# Side-chain swaps in a minibinder for an ASCH domain-containing protein

The surface that this binder covered on its target, an ASCH domain-containing protein, centred on two short stretches of strand. Loops and a helix bordered them, placing charged side chains beside hydrophobic patches.

Target sequence: MQYKTTEYNADEHDRWRALTVKQPYATNLVTVESKGGEHEFALKSIEVRSKKTSYRGELMICSAASPEIYGLESGVTLGIVELYDVKPVKKFTPEDWENTTIPENERHRYKNGWGWMMRNPRRVVEHPVKGQLGIYNLVYSKDLIVEYPRAMVIDKESRKLLNKQANERK

Starting binder, 75 residues: MYKVELLDKEGNYIIILAYASTKEKAREELKYVAKILKDSEPYAIIQIVYFTDEEDIVKEAMTVAEAWEIVKKEE

Structure prediction before any mutation:
């Protein structure tokens, strides 16, 4: 059960810093392409925002309630990442752009933005969340959100199919 | 396409841990999940589900403990 931050009690609740991201980008932040083992970086390791932040540390990645994309969960907790750096989009390399998973034809919209650099993705149990803009506090009953020690895994062919389905729903 | 799901011991959905293009790749992910959860969640259920935009079909279901026994036998 999600609680307001004013109800936080360390004996009864767990708390995270959280960020809501639209699908499919939310899932991309907590997914690695299957090669086995632990991966430092997900398919998407850079989230572009209009504002920078001084926060560094763990972020609970949550999917926005919309759009709904087949095969992807909306409006829930998805995983945890580490926000370790923030880089202006004006300084992006081609690799940085690939790490955003933003389609090339949409990248111009973000030219004045900031890349929030993320690593060490891992899955969490999905629970409903009412998202907010920017970084917010997310509070649940103690031990309700269970962390899985690794990211979601996808193979290359499955990634192509999910991307195709997402694009067809535009 | 295939998804690898974890359910609790009562069969309630917990999480999707992988998407795979073939059942064989999904089976490899099931074995990996068993390895990491064998001590903490031996009664949780791992499912391999074939899914389309119209239907989900469970292809395999076994406990983490059962999946770990498969891993041990295959060396």
């Amino acid at each position: 059960m999600q609680y307001k931050t004013t109800e936080y009690n360390a004996d009864e609740h767990d708390r995270w810093r959280a960020l809501t991201v639209k699908q499919p980008y939310a899932t991309n932040l907590v997914t690695v392409e299957s090669k086995g083992g632990e991966h430092e970086f997900a398919l998407k390791s850079i989230e572009v925002r209009s504002k920078k932040t001084s926060y560094r540390g763990e972020l609970m990645i949550c999917s926005a309630a919309s759009p709904e994309i087949y095969g992807l969960e909306s409006g829930v907790t998805l995983g945890i990442v580490e926000l370790y750096d923030v880089k202006p989009v004006k300084k992006f390399t081609p690799e940085d752009w690939e790490n955003t998973t933003i389609p090339e034809n949409e990248r111009h919209r973000y030219k004045n933005g900031w890349g929030w650099m993320m690593r060490n993705p891992r899955r969490v149990v999905e629970h409903p969340v009412k998202g907010q803009l920017g970084i917010y506090n997310l509070v649940y009953s103690k031990d309700l959100i269970v962390e899985y020690p690794r990211a979601m895994v996808i193979d290359k062919e499955s990634r192509k199919l999910l991307n195709k389905q997402a694009n067809e729903r535009k | 396409m295939y998804k690898v799901e974890l359910l609790d011991k009562e069969g309630n959905y917990i999480i999707i841990l992988a998407y795979a293009s073939t059942k064989e790749k999904a089976r490899e992910e099931l074995k990996y999940v068993a390895k990491i959860l064998k001590d903490s969640e031996p009664y949780a259920i791992i499912q391999i589900v074939y899914f389309t935009d119209e239907e989900d079909i469970v292809k395999e279901a076994m406990t983490v403990a059962e999946a770990w026994e498969i891993v041990k036998k295959e060396e």

All structures and effects on binding described here were computed, and none was measured at the bench.

The binder's second strand paired with the target backbone at Val153 and Asp155. Its first helix covered target Tyr148, Pro149 and Arg150, while its third strand reached target Tyr70. Each candidate was made from, and compared with, the current lead, which was initially the starting binder.

## Asp53Tyr

Binder Asp53, in a loop, rested against target Tyr70 and hydrogen-bonded to it through the backbone. The swap to tyrosine was predicted to be neutral. Both contacts persisted, suggesting that the ring added little, and the current lead was kept.

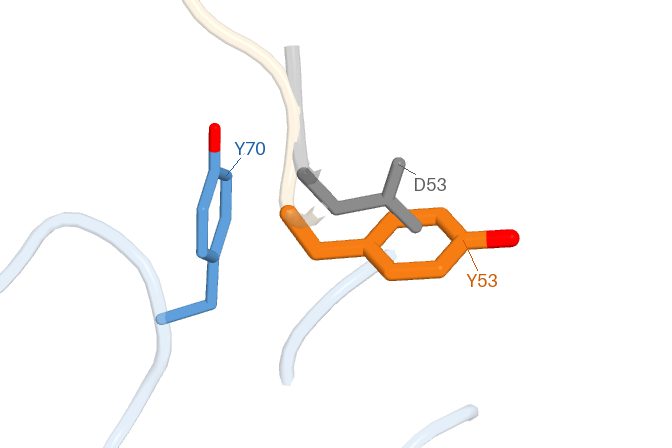
Asp53Tyr beside target Tyr70, with the old side chain in gray, the new one in orange and the target in blue. Dashes in these pictures mark polar contacts in a single prediction; the text goes by what most predictions agree on, which may be fewer bonds.

## Ile15Glu and Leu17Trp

On the binder's second strand, Ile15 touched target Arg123 and Val124, and Leu17 paired with the backbone of target Val153. With glutamate and tryptophan in their places, the modelled interaction became far weaker. The candidate could not be placed reliably. Burying a charge or crowding the paired strands might have been responsible.

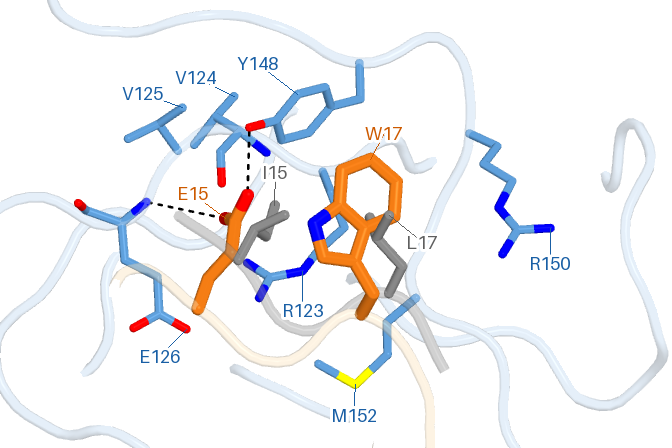
Ile15Glu and Leu17Trp with target Arg123, Val124, Tyr148 and Met152.

## Tyr19Glu and Glu29Gln

Besides taking part in strand pairing, binder Tyr19 lay against target Met152, Ile154 and Leu162 and hydrogen-bonded to target Gly71. Binder Glu29, in the first helix, formed a salt bridge with target Arg150 and touched target Val153. Swapping them for glutamate and glutamine was predicted to impair binding severely. No dependable binding geometry emerged. A short acidic side chain plausibly suited the hydrophobic patch poorly, but losing Glu29 could have mattered as much.

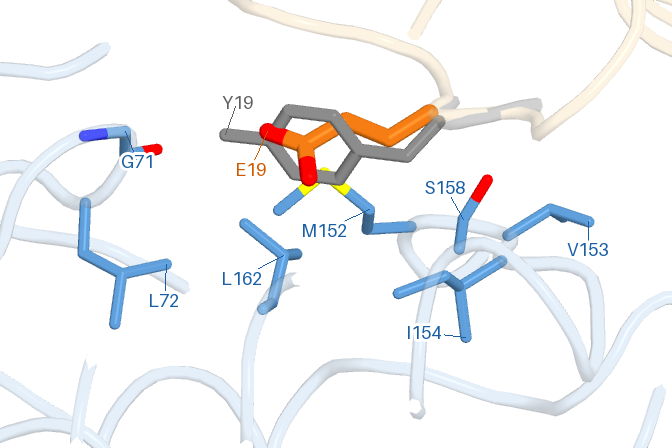
Tyr19Glu, laid onto the earlier design's pose, with target Gly71, Met152, Ile154 and Leu162.

## Ser21His

Binder Ser21, in the loop after the second strand, hydrogen-bonded to target Asp155 and Ser158 and touched target Glu157. Histidine here was predicted to be deleterious. It kept those contacts and leaned on target Asp155, but binder Lys25 lost its packing and salt bridge with that aspartate. The larger ring probably displaced the lysine.

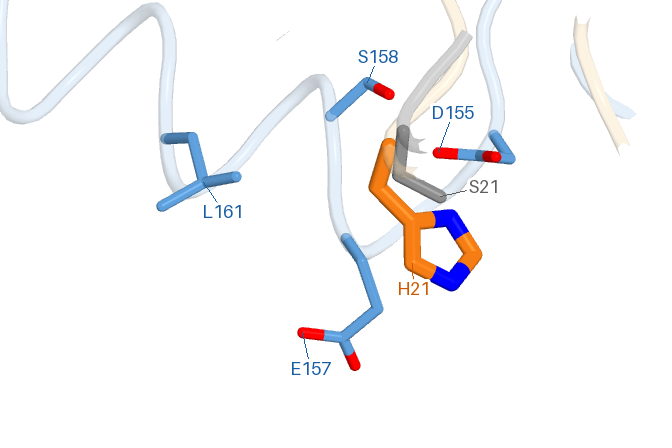
Ser21His with target Asp155, Glu157 and Ser158.

## Leu17Arg and Asp53Ala

This candidate put arginine at binder Leu17, the backbone partner of target Val153, and alanine at binder Asp53, beside target Tyr70. The modelled interaction got weaker. Arg17 gained a hydrogen bond to the backbone of target Ala151 but brought its positive charge close to target Arg150. Ala53 kept only its backbone bond, and binder Glu29 lost contact with target Val153. Repulsion, reduced packing or both may have outweighed the new bond.

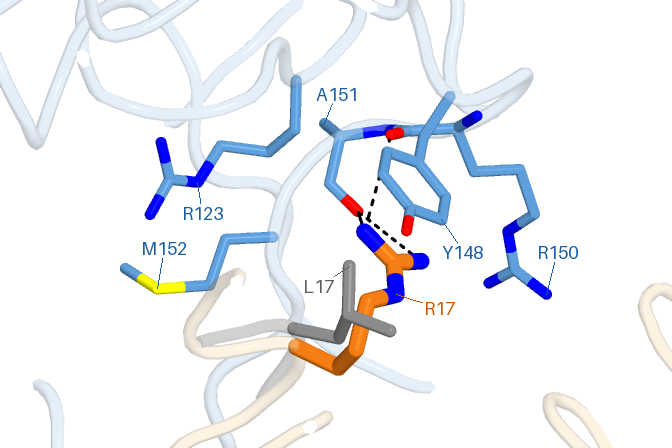
Leu17Arg with target Tyr148, Arg150 and Ala151.

## Ile15Met

Binder Ile15, which touched target Arg123 and Val124, became methionine. The swap was predicted to improve binding, and this candidate became the current lead. Met15 kept both contacts and also reached target Val125, Glu126 and Tyr148. Its longer, flexible side chain apparently fitted this surface well enough to offset the loss of contacts from binder Glu29 and Tyr32 to target Arg150.

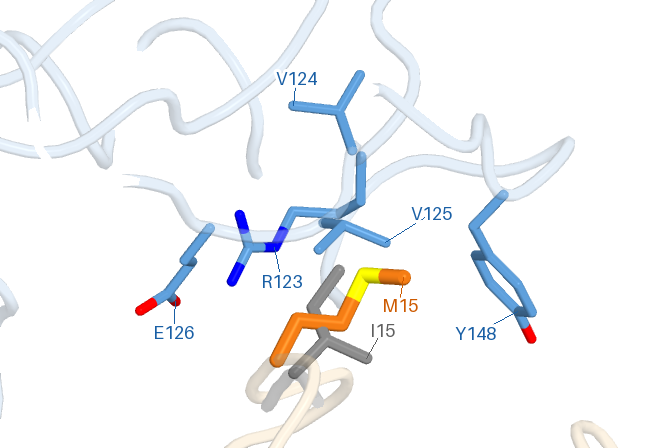
Ile15Met with target Arg123, Val124, Val125, Glu126 and Tyr148.

## Ile16Asp and Leu17Val

In the current lead, binder Ile16 touched target Met152 and binder Leu17 touched target Tyr148, while their backbones bonded to target Arg123 and Val153, respectively. Aspartate and valine together were predicted to be harmful. The local contacts survived, but binder Phe51 and Asp53 each lost a contact with target Tyr70, even as binder Asp56 gained one. The cause was unclear, although an acid near target Glu73 may have been unfavorable.

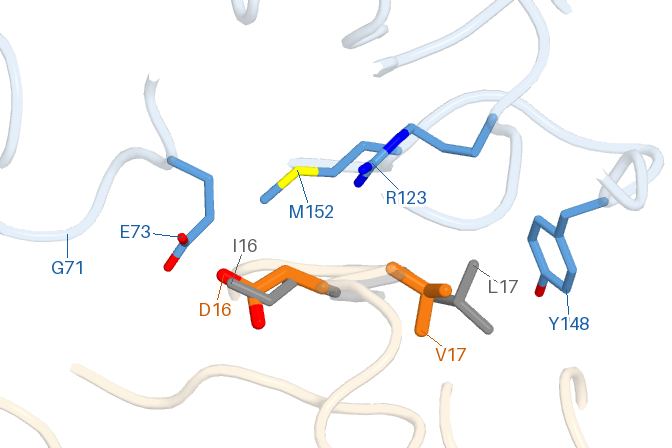
Ile16Asp and Leu17Val with target Glu73, Arg123, Tyr148 and Met152.

## Tyr19Arg and Asp53Glu

Binder Tyr19, on the target's Met152, Ile154 and Leu162 patch, became arginine, and binder Asp53, against target Tyr70, became glutamate. The pair was predicted to be harmless but was not carried forward. Arg19 kept the tyrosine's contacts except target Leu162, and Glu53 added a salt bridge to target Arg169. Arginine's long hydrocarbon stem probably stood in for part of the ring, though a loss and a gain could also have cancelled.

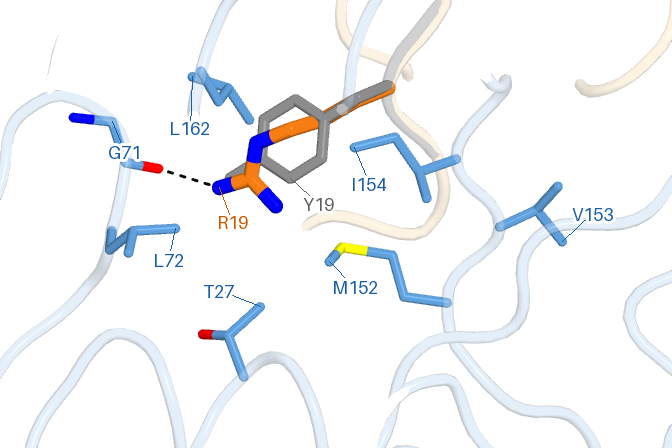
Tyr19Arg with target Gly71, Met152, Ile154 and Leu162.

## Glu29Leu

Binder Glu29 now touched only target Val153. Replacing it with leucine was predicted to be strongly deleterious. Leu29 still met that valine, and the only contact lost was between binder Leu17 and target Tyr148. So small a change did not explain so large an effect.

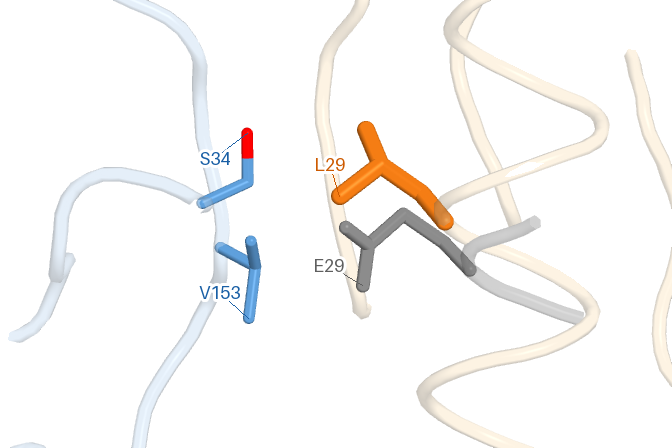
Glu29Leu with target Ser34 and Val153.

## Met15Leu and Ser21Lys

Binder Met15 spanned target Arg123 through Glu126 and Tyr148, while binder Ser21 bonded to target Asp155 and Ser158. Leucine and lysine at these positions made the modelled interaction much weaker. Leu15 reached only target Arg123 and Tyr148. Lys21 formed a salt bridge with target Glu157 but gave up the bonds to target Asp155, and several neighboring contacts shifted. Either the shorter reach at position 15 or the extra bulk at 21 could have contributed.

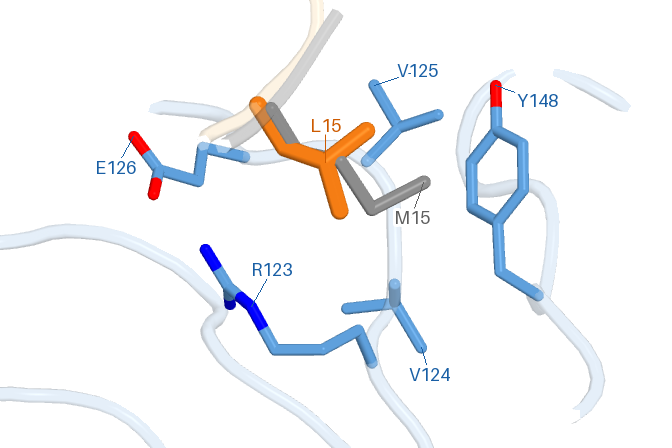
Met15Leu with target Arg123, Val124, Val125, Glu126 and Tyr148.

## Ile14Val and Met15Glu

Binder Ile14 touched target Val125 and paired with the backbone of target Glu126, next to the broad footprint of binder Met15. Changing them to valine and glutamate was predicted to be very harmful. The binder's position became too uncertain to assign contacts. Both candidates carrying Glu15 had fared this way, suggesting that an acid suited the site poorly, although that swap was never tested alone.

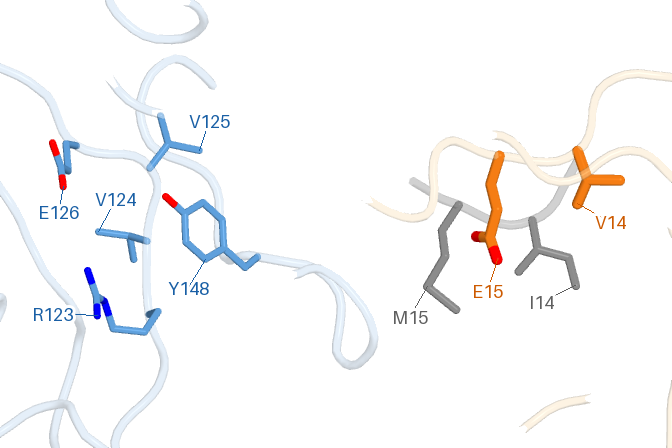
Ile14Val and Met15Glu with target Arg123, Val125, Glu126 and Tyr148.

## Ile16Arg and Glu41Ser

Binder Ile16, which contacted target Met152 and Arg123, became arginine. Binder Glu41, a loop residue with no lasting target contact, became serine. The combination was predicted to be beneficial, and both swaps entered the current lead. Arg16 kept the old contacts, bonded to the backbone of target Gly71 and formed a salt bridge with target Glu73. Binder Leu17 gained contact with target Arg123, while binder Met15 lost target Glu126. A polar, non-acidic residue may have suited this acidic target loop, but a contribution from Ser41 could not be excluded.

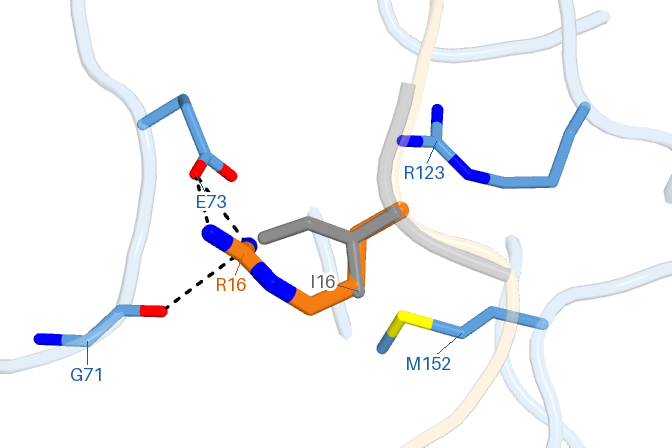
Ile16Arg with target Gly71, Glu73, Arg123 and Met152.

## Ile14Leu and Ala20Met

At opposite ends of the binder's second strand, Ile14 contacted target Val125 and Glu126, and Ala20 offered only a backbone bond to target Ser158. With leucine and methionine there, the modelled interaction grew stronger, and this candidate became the current lead. Leu14 reproduced the old contacts, whereas Met20 added packing against target Val153 and Asp155. Binder Tyr19 regained a backbone bond with target Asp155, while binder Asp53 lost a salt bridge to target Arg169. Filling space beside the paired strands was a plausible reason for the gain, though neither swap was isolated.

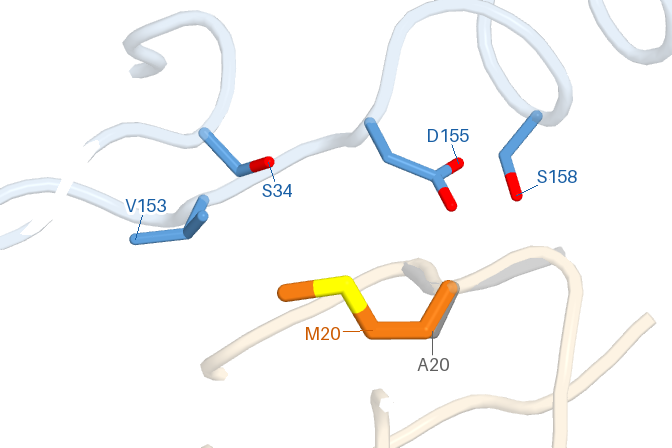
Ala20Met with target Val153, Asp155 and Ser158.

## Arg16Thr and Tyr32Glu

Binder Arg16 reached target Gly71 and Glu73, while binder Tyr32, in the first helix, only grazed target Gly37 and Arg150. Swaps to threonine and glutamate were predicted to leave binding about the same, so the current lead stood. Thr16 retained only the contacts with target Arg123 and Met152, and Glu32 made no persistent contact. The arginine's salt bridge therefore seemed dispensable, at least in this combination.

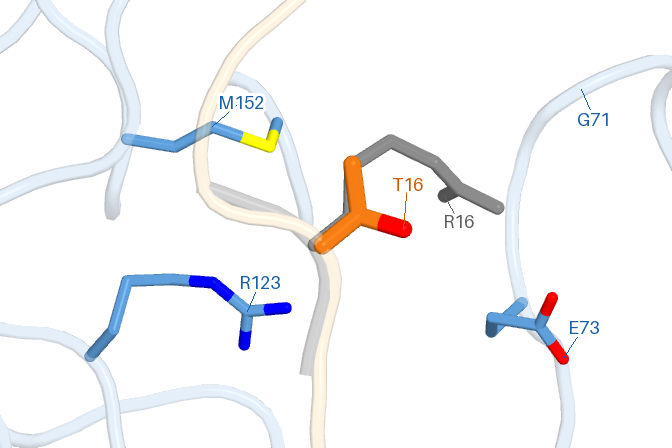
Arg16Thr with target Gly71, Glu73, Arg123 and Met152.

## Met1Tyr and Tyr19Ile

Binder Met1, on the first strand, lay against the target helix at Ser158, Leu161 and Leu162, and binder Tyr19 covered the adjoining hydrophobic patch. Tyrosine and isoleucine in their places were predicted to be neutral and were not retained. Both new residues missed target Leu162, and Ile19 lacked the bond to target Gly71. Strand pairing and packing against target Met152 and Ile154 survived, and were probably what mattered most at position 19.

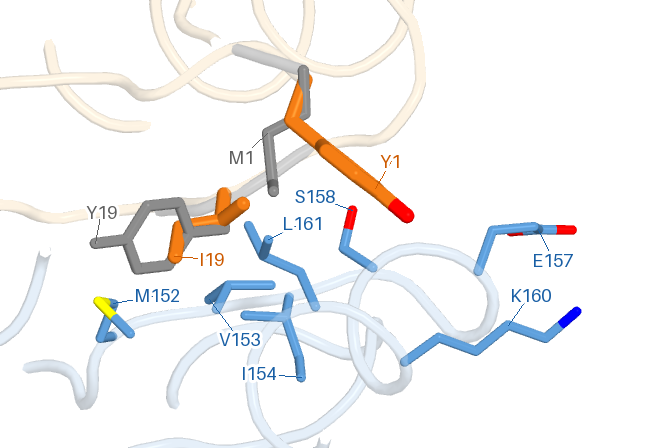
Met1Tyr and Tyr19Ile with target Met152, Ile154, Ser158 and Leu161.

## Ile14Leu, Ile15Met, Ile16Arg, Ala20Met and Glu41Ser together

The best design overall carried these five swaps. Its modelled interaction was far stronger than that of the starting binder, and its interface was predicted with confidence.

Final sequence: MYKVELLDKEGNYLMRLAYMSTKEKAREELKYVAKILKDSSPYAIIQIVYFTDEEDIVKEAMTVAEAWEIVKKEE

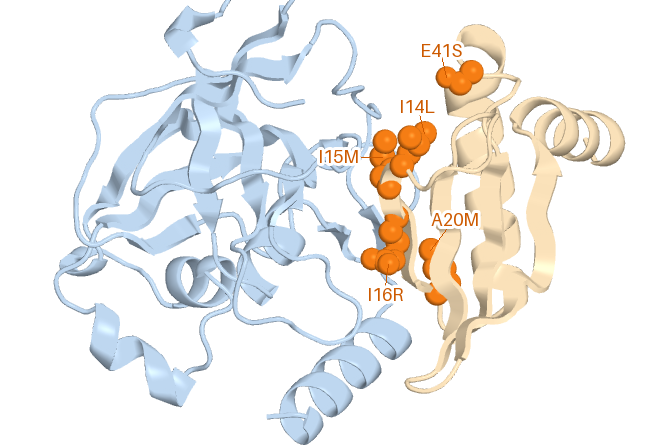
The final complex, with the target in pale blue, the binder in pale orange and the side chains that differ from the start as orange spheres.

## What the predictions favored

The predictions favored an interface carried by binder positions 14 to 20, with backbone bonds to target Glu126, Arg123, Val153 and Asp155. Methionine at 15 had the clearest support, apparently for its flexible hydrophobic reach. Paired swaps supported leucine at 14, methionine at 20, arginine or threonine at 16, and keeping leucine at 17. Position 19 accepted tyrosine, arginine or isoleucine, all able to cover target Met152 and Ile154. Beyond the strand, the predictions favored a small serine at binder position 21 and glutamate at 29, while position 53 was more permissive.

Histidine at 21 and leucine at 29 were each predicted to impair binding on their own. Paired swaps argued, less directly, for avoiding acids at binder positions 15, 16 and 19, bulky or positive side chains at 17, and leucine at 15 combined with lysine at 21.